# Mutating an antibody Fv against a Bacillus badius DUF2283 protein

The binder covered a patch of strands and adjoining loops, where aromatic and aliphatic side chains lay among acidic ones. This surface belongs to a DUF2283 domain-containing protein from Bacillus badius. Every structure and every effect on binding described here was predicted by computer, not measured.

Target sequence: MKKTSQITYDSFAEMGYFYLLSPLADDILSTEELDHNDEIMLDIGRQVPIIGIEFEGETAKKIAPFSGKNKIFKEIVLNSGETIFSFRLSDLPSKQSVKHKNIDSVVFHFADNNYQEFSGIDIIDIKLYLKEYLIQQNNDNTYI

Starting Fv: VH: QVQLQQSGPELEKPGASVKISCKASGYTFRSYYMNWVKQSHGKSLEWIGLIVTSSGKASYNQKFRGKATLTVDKSSSTAYMDLLSLTSEDSAVYFCARRDIFFEVRVYWGSGTPVTVSS VL: DIELTQSPAIMSASPGEKVTMTCSASSSISEIHWYQQKSGTSPKRWIYDISGHLSGVPGRFSGSGSGNSYSLTISSVEAEDDATYYCQQESPLHDTFGSGTKVEIK

HC and LC mark residues of the antibody's heavy and light chains, numbered sequentially along each. Each mutant was built on, and compared with, the best design so far, called the template.

## HC Arg30 to Asp, LC Asp49 to Ile

HC Arg30, in CDR-H1, formed a salt bridge with target Glu33 and lay against Met41. LC Asp49, in CDR-L2, hydrogen-bonded to the backbone of target Met1 and Lys2.

The mutant underperformed badly in silico and could not be placed reliably on the target. Putting an acid beside target Glu33 may have turned attraction into repulsion, though the LC mutation also removed a hydrogen-bonding side chain.

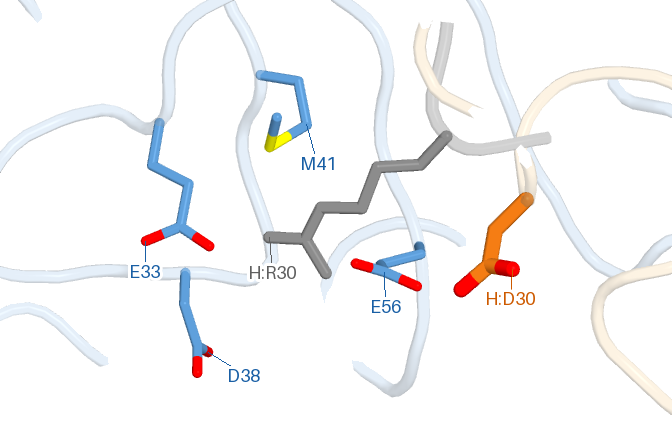
HC Arg30 to Asp, overlaid on the template's pose near target Glu33 and Met41, with the old side chain gray, the new one orange and target residues blue. Here and below, any dashes link polar atoms that lie close in one sampled model; only those that persist from model to model count as bonds in the text.

## HC Thr28 to Asn, HC Asp100 to Arg

HC Thr28 only grazed target Thr31, and HC Asp100, in CDR-H3, had no lasting contact.

The modelled interface improved, and this mutant became the template. HC Arg100 formed a salt bridge with target Asp43 and a hydrogen bond to Thr31, while HC Asn28 merely brushed Met41. A long, positive side chain plausibly suited this acidic area, although neither mutation was tested alone.

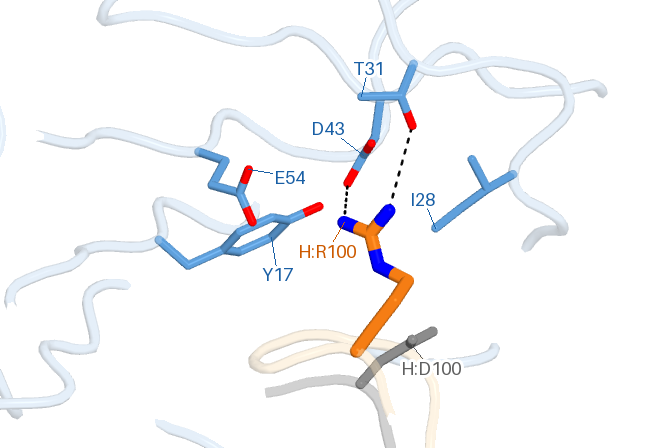
HC Asp100 to Arg, with target Thr31, Asp43 and Glu54.

## HC Arg100 to Asn, HC Phe102 to Leu, HC Phe103 to Leu

All three sites lay in CDR-H3. HC Arg100 held target Thr31 and Asp43, HC Phe102 covered Asp10, Met15, Gly16, Tyr17 and Glu54, and HC Phe103 rested against Tyr17, Tyr19, Ile28 and Ile51.

The modelled interaction got much weaker. HC Asn100 and HC Leu103 made no stable contacts, and HC Leu102 covered less of the target. Losing a salt bridge and two broad rings together probably stripped the loop of its grip.

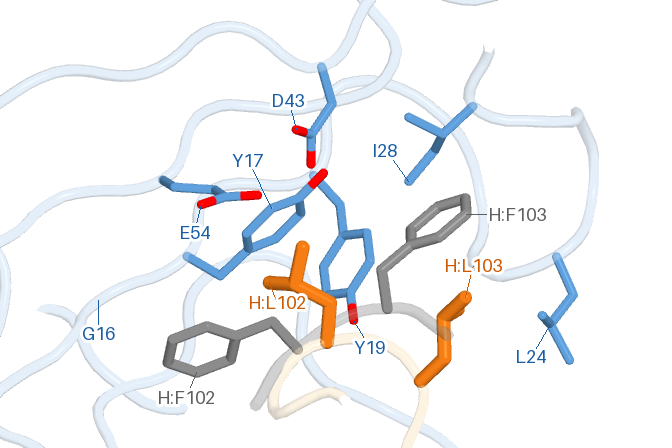
HC Phe102 and Phe103 to Leu, with target Tyr17, Tyr19 and Ile28.

## HC Ser31 to Phe, LC Asp49 to Leu

In this template, HC Ser31 hydrogen-bonded to target Glu54, and LC Asp49 only skimmed target Lys2.

This pair came out behind in the prediction. HC Phe31 lay against target Met41, Glu54 and Glu56, and LC Leu49 reached Leu24, but HC Arg100 lost its hydrogen bond to Thr31. A bulky, nonpolar ring may have been a poor neighbor for two carboxylates.

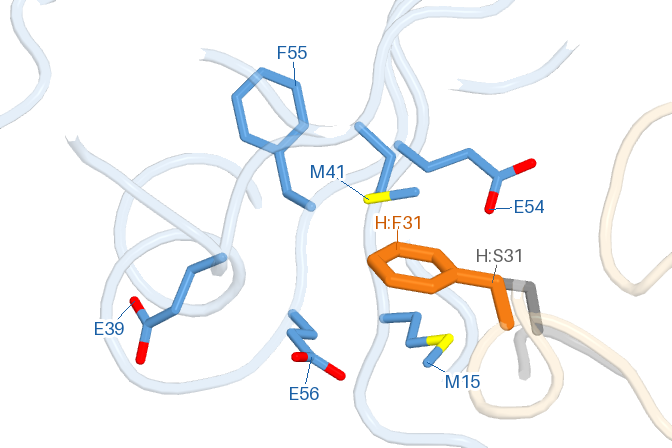
HC Ser31 to Phe, with target Met41, Glu54 and Glu56.

## HC Phe102 to Met, HC Phe103 to Met

The two CDR-H3 rings covered the target strand from Met15 to Tyr19 and reached Ile28 and Ile51.

With methionines, the modelled interface deteriorated. HC Met102 just grazed target Thr8 and Asp10, and HC Met103 contacted Thr8 and Tyr19. Methionine is hydrophobic but slim and flexible, so greasiness alone was apparently not enough here.

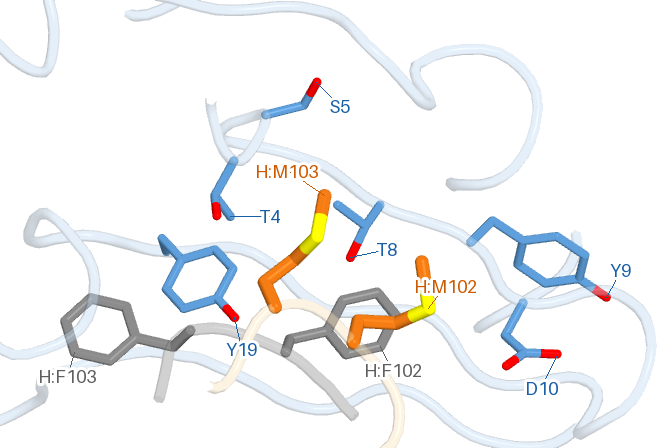
HC Phe102 and Phe103 to Met, with the template overlaid on the mutant's pose near target Thr8, Asp10 and Tyr19.

## HC Ser54 to Lys, HC Ile101 to Tyr

HC Ser54, in CDR-H2, lightly touched target Met15 and Glu56. HC Ile101, in CDR-H3, sat against target Asp10 and Ala13.

The mutant fell far behind in the prediction. HC Lys54 gained a salt bridge with target Glu56, and HC Tyr101 hydrogen-bonded to the backbone of Tyr9 and Asp10. However, the pose shifted, and HC Tyr33 lost contact with target Phe12. The new bonds seem to have come at the expense of the overall fit.

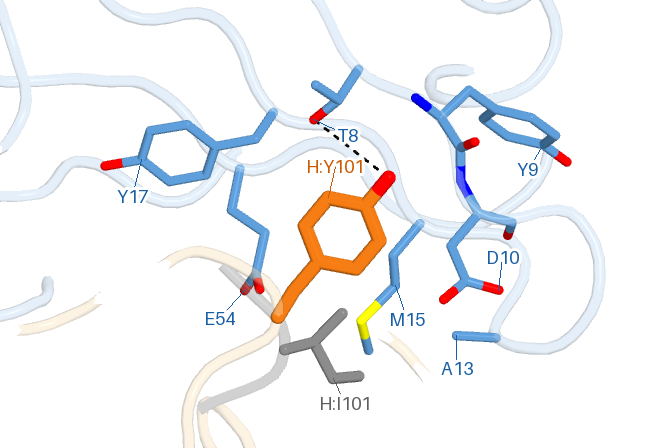
HC Ile101 to Tyr, with target Thr8, Tyr9, Asp10 and Tyr17.

## HC Val52 to Ile, HC Ser54 to Thr, HC Ile101 to Gln

HC Val52, in CDR-H2, lay against target Phe12 and Ala13. HC Ser54 skimmed Met15 and Glu56, and HC Ile101 met Asp10 and Ala13.

Here the modelled interface deteriorated sharply. HC Ile52 kept its partners, but HC Thr54 and HC Gln101 made only glancing contacts. The pose moved, separating HC Tyr33 from target Asp10 and Phe12. Extra bulk in CDR-H2 or a polar side chain at HC position 101 could have been responsible.

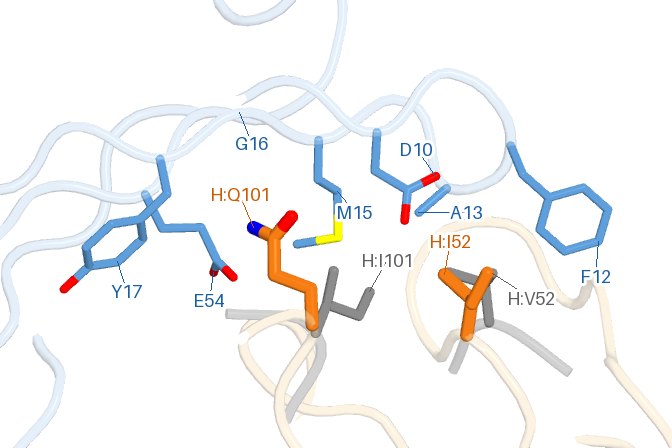
HC Ile101 to Gln and HC Val52 to Ile, with target Asp10, Phe12 and Ala13.

## HC Lys57 to Gly, HC Phe102 to Leu, HC Phe103 to Leu

HC Lys57, in CDR-H2, lay along target Phe12 and hydrogen-bonded to its backbone. The two phenylalanines covered the area around target Tyr17 and Tyr19.

The result was a far weaker modelled interaction, with a shifted pose. HC Gly57 and HC Leu103 scarcely reached the target, and HC Leu102 kept only Asp10. HC Arg100 was retained this time, suggesting that it could not offset these losses.

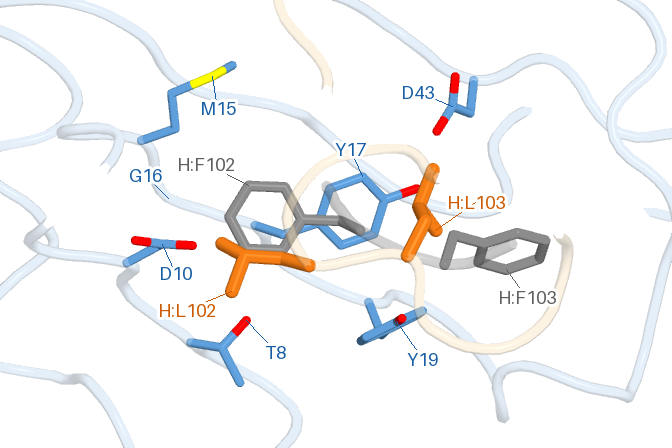
HC Phe102 and Phe103 to Leu, with target Asp10, Tyr17 and Tyr19.

## HC Phe29 to Ser, HC Ser31 to Ala

Within CDR-H1, HC Phe29 had no lasting target contact in this template, while HC Ser31 hydrogen-bonded to target Glu54.

This mutant outperformed the template in silico and replaced it. HC Ser29 took over the bond to target Glu54 and touched Thr31, while HC Ala31 settled against Met15. Small side chains may have let the loop sit more snugly.

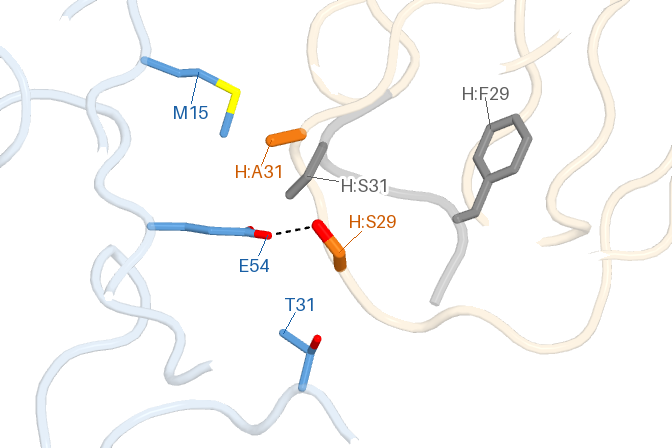
HC Ser31 to Ala and HC Phe29 to Ser, with target Met15, Thr31 and Glu54.

## HC Lys57 to Arg, HC Ile101 to Val

HC Lys57 held both the side chain and backbone of target Phe12, and HC Ile101 touched target Asp10.

These conservative mutations underperformed in silico. HC Arg57 reproduced the lysine's contacts, and HC Val101 touched target Asp10 and Ala13, while HC Tyr33 lost Ala13. Such small differences did not explain the outcome.

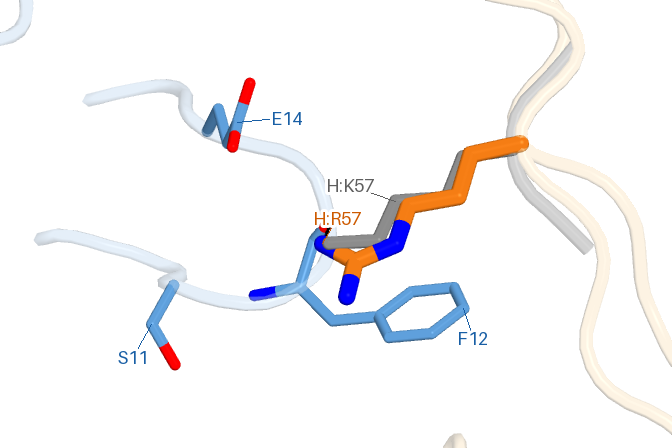
HC Lys57 to Arg, with target Ser11, Phe12 and Glu14.

## HC Asn28 to Lys, LC Glu31 to Ser

HC Asn28 rested against target Thr31, and LC Glu31, in CDR-L1, brushed target Lys2.

The prediction was essentially unchanged, so the template stayed. Neither new side chain made a stable contact, which suggested that these peripheral positions contributed little.

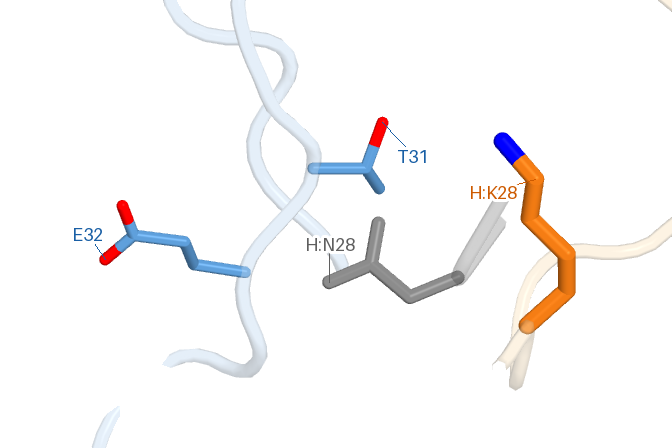
HC Asn28 to Lys, with target Thr31 and Glu32.

## HC Val52 to Ala, HC Lys57 to Arg, LC Leu93 to Tyr

All three original residues touched target Phe12, with LC Leu93 approaching from CDR-L3. HC Val52 also met target Ala13.

The mutant came out ahead in the prediction and became the template. HC Ala52 kept both contacts. HC Arg57 added a hydrogen bond to the backbone of target Ser11 and a salt bridge with Glu14. LC Tyr93 lay against Phe12 and hydrogen-bonded to Asp10.

Arginine had gained neither bond in its earlier mutant, so its value probably depended on its neighbors. The smaller alanine may have let CDR-H2 draw closer.

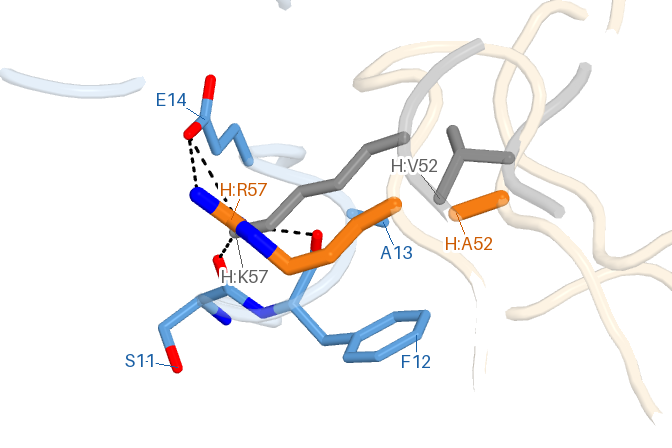
HC Lys57 to Arg and HC Val52 to Ala, with target Ser11, Phe12, Ala13 and Glu14.

## HC Ser29 to Ala, HC Phe103 to Arg

HC Ser29 touched target Thr31 and bonded to Glu54. HC Phe103 now lay among target Tyr19, Pro23, Leu24, Asp26, Ile28 and Ile51.

The modelled interaction held level, and neither mutation was kept. HC Ala29 lost the hydrogen bond. HC Arg103 still contacted target Tyr19, Ile28 and Ile51, and it hydrogen-bonded to Tyr17 and the backbone of Leu21 and Ile51. Its length and flat, polar tip may have replaced the ring in a way leucine and methionine could not.

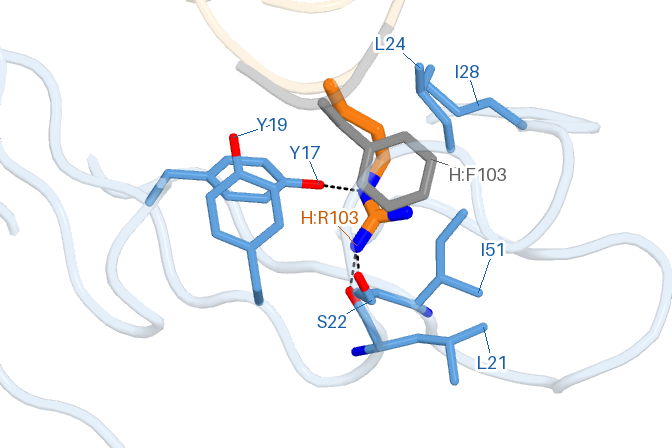
HC Phe103 to Arg, with target Tyr17, Tyr19, Leu21, Ile28 and Ile51.

## HC Arg30 to Tyr, LC Tyr93 to Ile

HC Arg30 formed salt bridges with target Glu33 and Glu56 and bonded to the backbone of Asp38. LC Tyr93 engaged target Asp10 and Phe12.

The modelled interaction got weaker. HC Tyr30 touched only target Thr31, and LC Ile93 only Phe12. Both mutations removed bonds to acidic residues, the likely source of the loss.

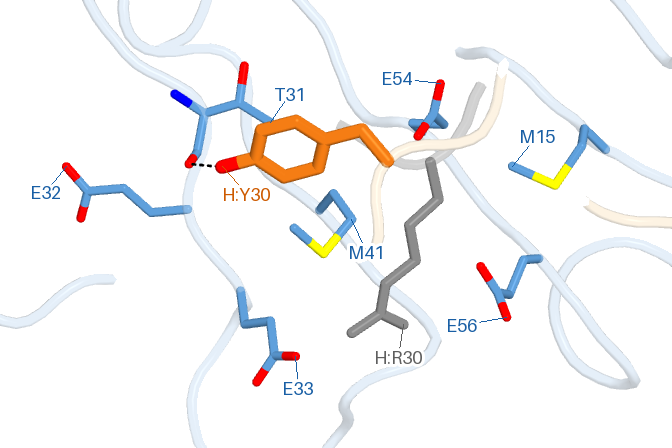
HC Arg30 to Tyr, with target Thr31, Glu33 and Glu56.

## HC Ser29 to Glu, HC Tyr33 to Asn, HC Leu50 to Phe

HC Ser29 bonded to target Glu54, and HC Tyr33 to Asp10. HC Tyr33 and HC Leu50 both flanked target Phe12.

In silico, this combination underperformed. HC Phe50 maintained contact with target Phe12, but HC Asn33 lost hold of the target, and HC Glu29 sat close to Asp43. Charge repulsion and the missing tyrosine may both have mattered.

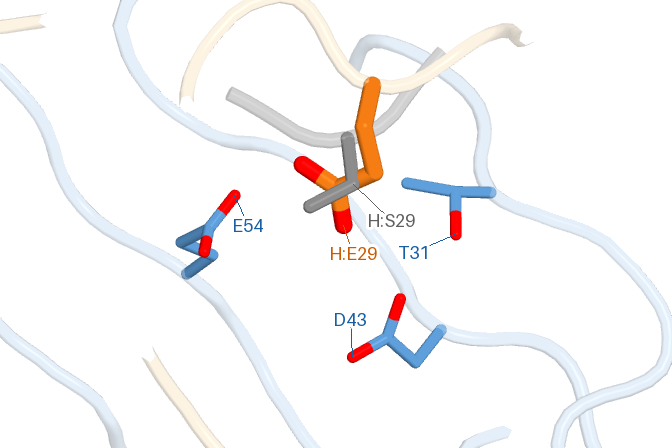
HC Ser29 to Glu, with target Thr31, Asp43 and Glu54.

## HC Glu104 to Val, LC Asp49 to Tyr

HC Glu104, in CDR-H3, grazed target Leu24 and Ile28, and LC Asp49 grazed target Met1.

The mutant tied with the template in the prediction and was not adopted. HC Val104 had no lasting contact, while LC Tyr49 lay against target Lys2 and Leu24. The LC aspartate thus appeared dispensable in this setting.

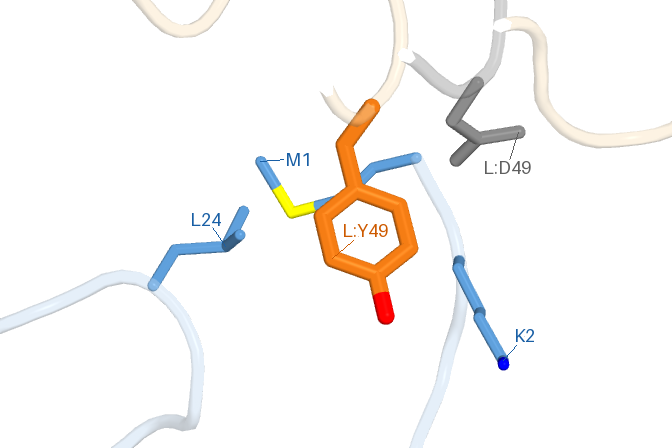
LC Asp49 to Tyr, with target Met1, Lys2 and Leu24.

## The resulting design

The best design carried HC Thr28 to Asn, Phe29 to Ser, Ser31 to Ala, Val52 to Ala, Lys57 to Arg and Asp100 to Arg, plus LC Leu93 to Tyr. It far outperformed the starting Fv in silico, with a confidently modelled interface.

Final Fv: VH: QVQLQQSGPELEKPGASVKISCKASGYNSRAYYMNWVKQSHGKSLEWIGLIATSSGRASYNQKFRGKATLTVDKSSSTAYMDLLSLTSEDSAVYFCARRRIFFEVRVYWGSGTPVTVSS VL: DIELTQSPAIMSASPGEKVTMTCSASSSISEIHWYQQKSGTSPKRWIYDISGHLSGVPGRFSGSGSGNSYSLTISSVEAEDDATYYCQQESPYHDTFGSGTKVEIK

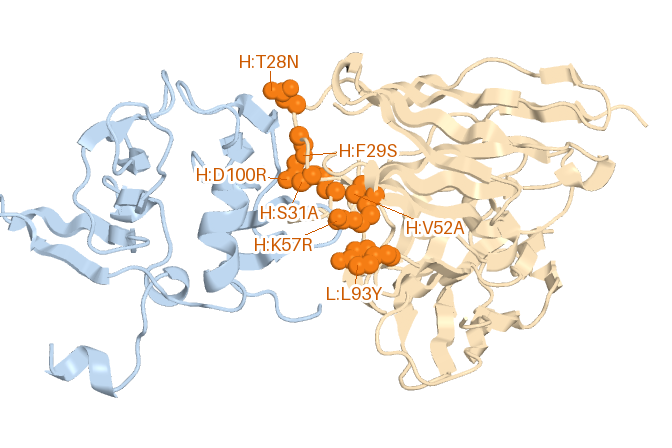
The whole final complex, with the target pale blue, the binder pale orange and the mutated side chains as orange spheres.

## What this target wants

The predictions favored positive charge facing the target's acids: HC Arg30 at Glu33 and Glu56, HC Arg100 at Asp43 and Glu54, and HC Arg57 at Glu14. They favored enclosing target Phe12, with HC Tyr33 and LC Tyr93 also bonding to Asp10.

Across target Met15 to Tyr19, they favored phenylalanines at HC positions 102 and 103, though arginine was tolerated at 103. Small residues suited HC positions 29, 31 and 52, and every mutant that replaced HC Ile101 fell behind.

Because mutations always came in groups, these preferences remain inferences. The predictions argued against acids at HC positions 29 and 30, leucine or methionine in place of both CDR-H3 rings, and new contacts that displaced the binder from target Asp10 and Phe12.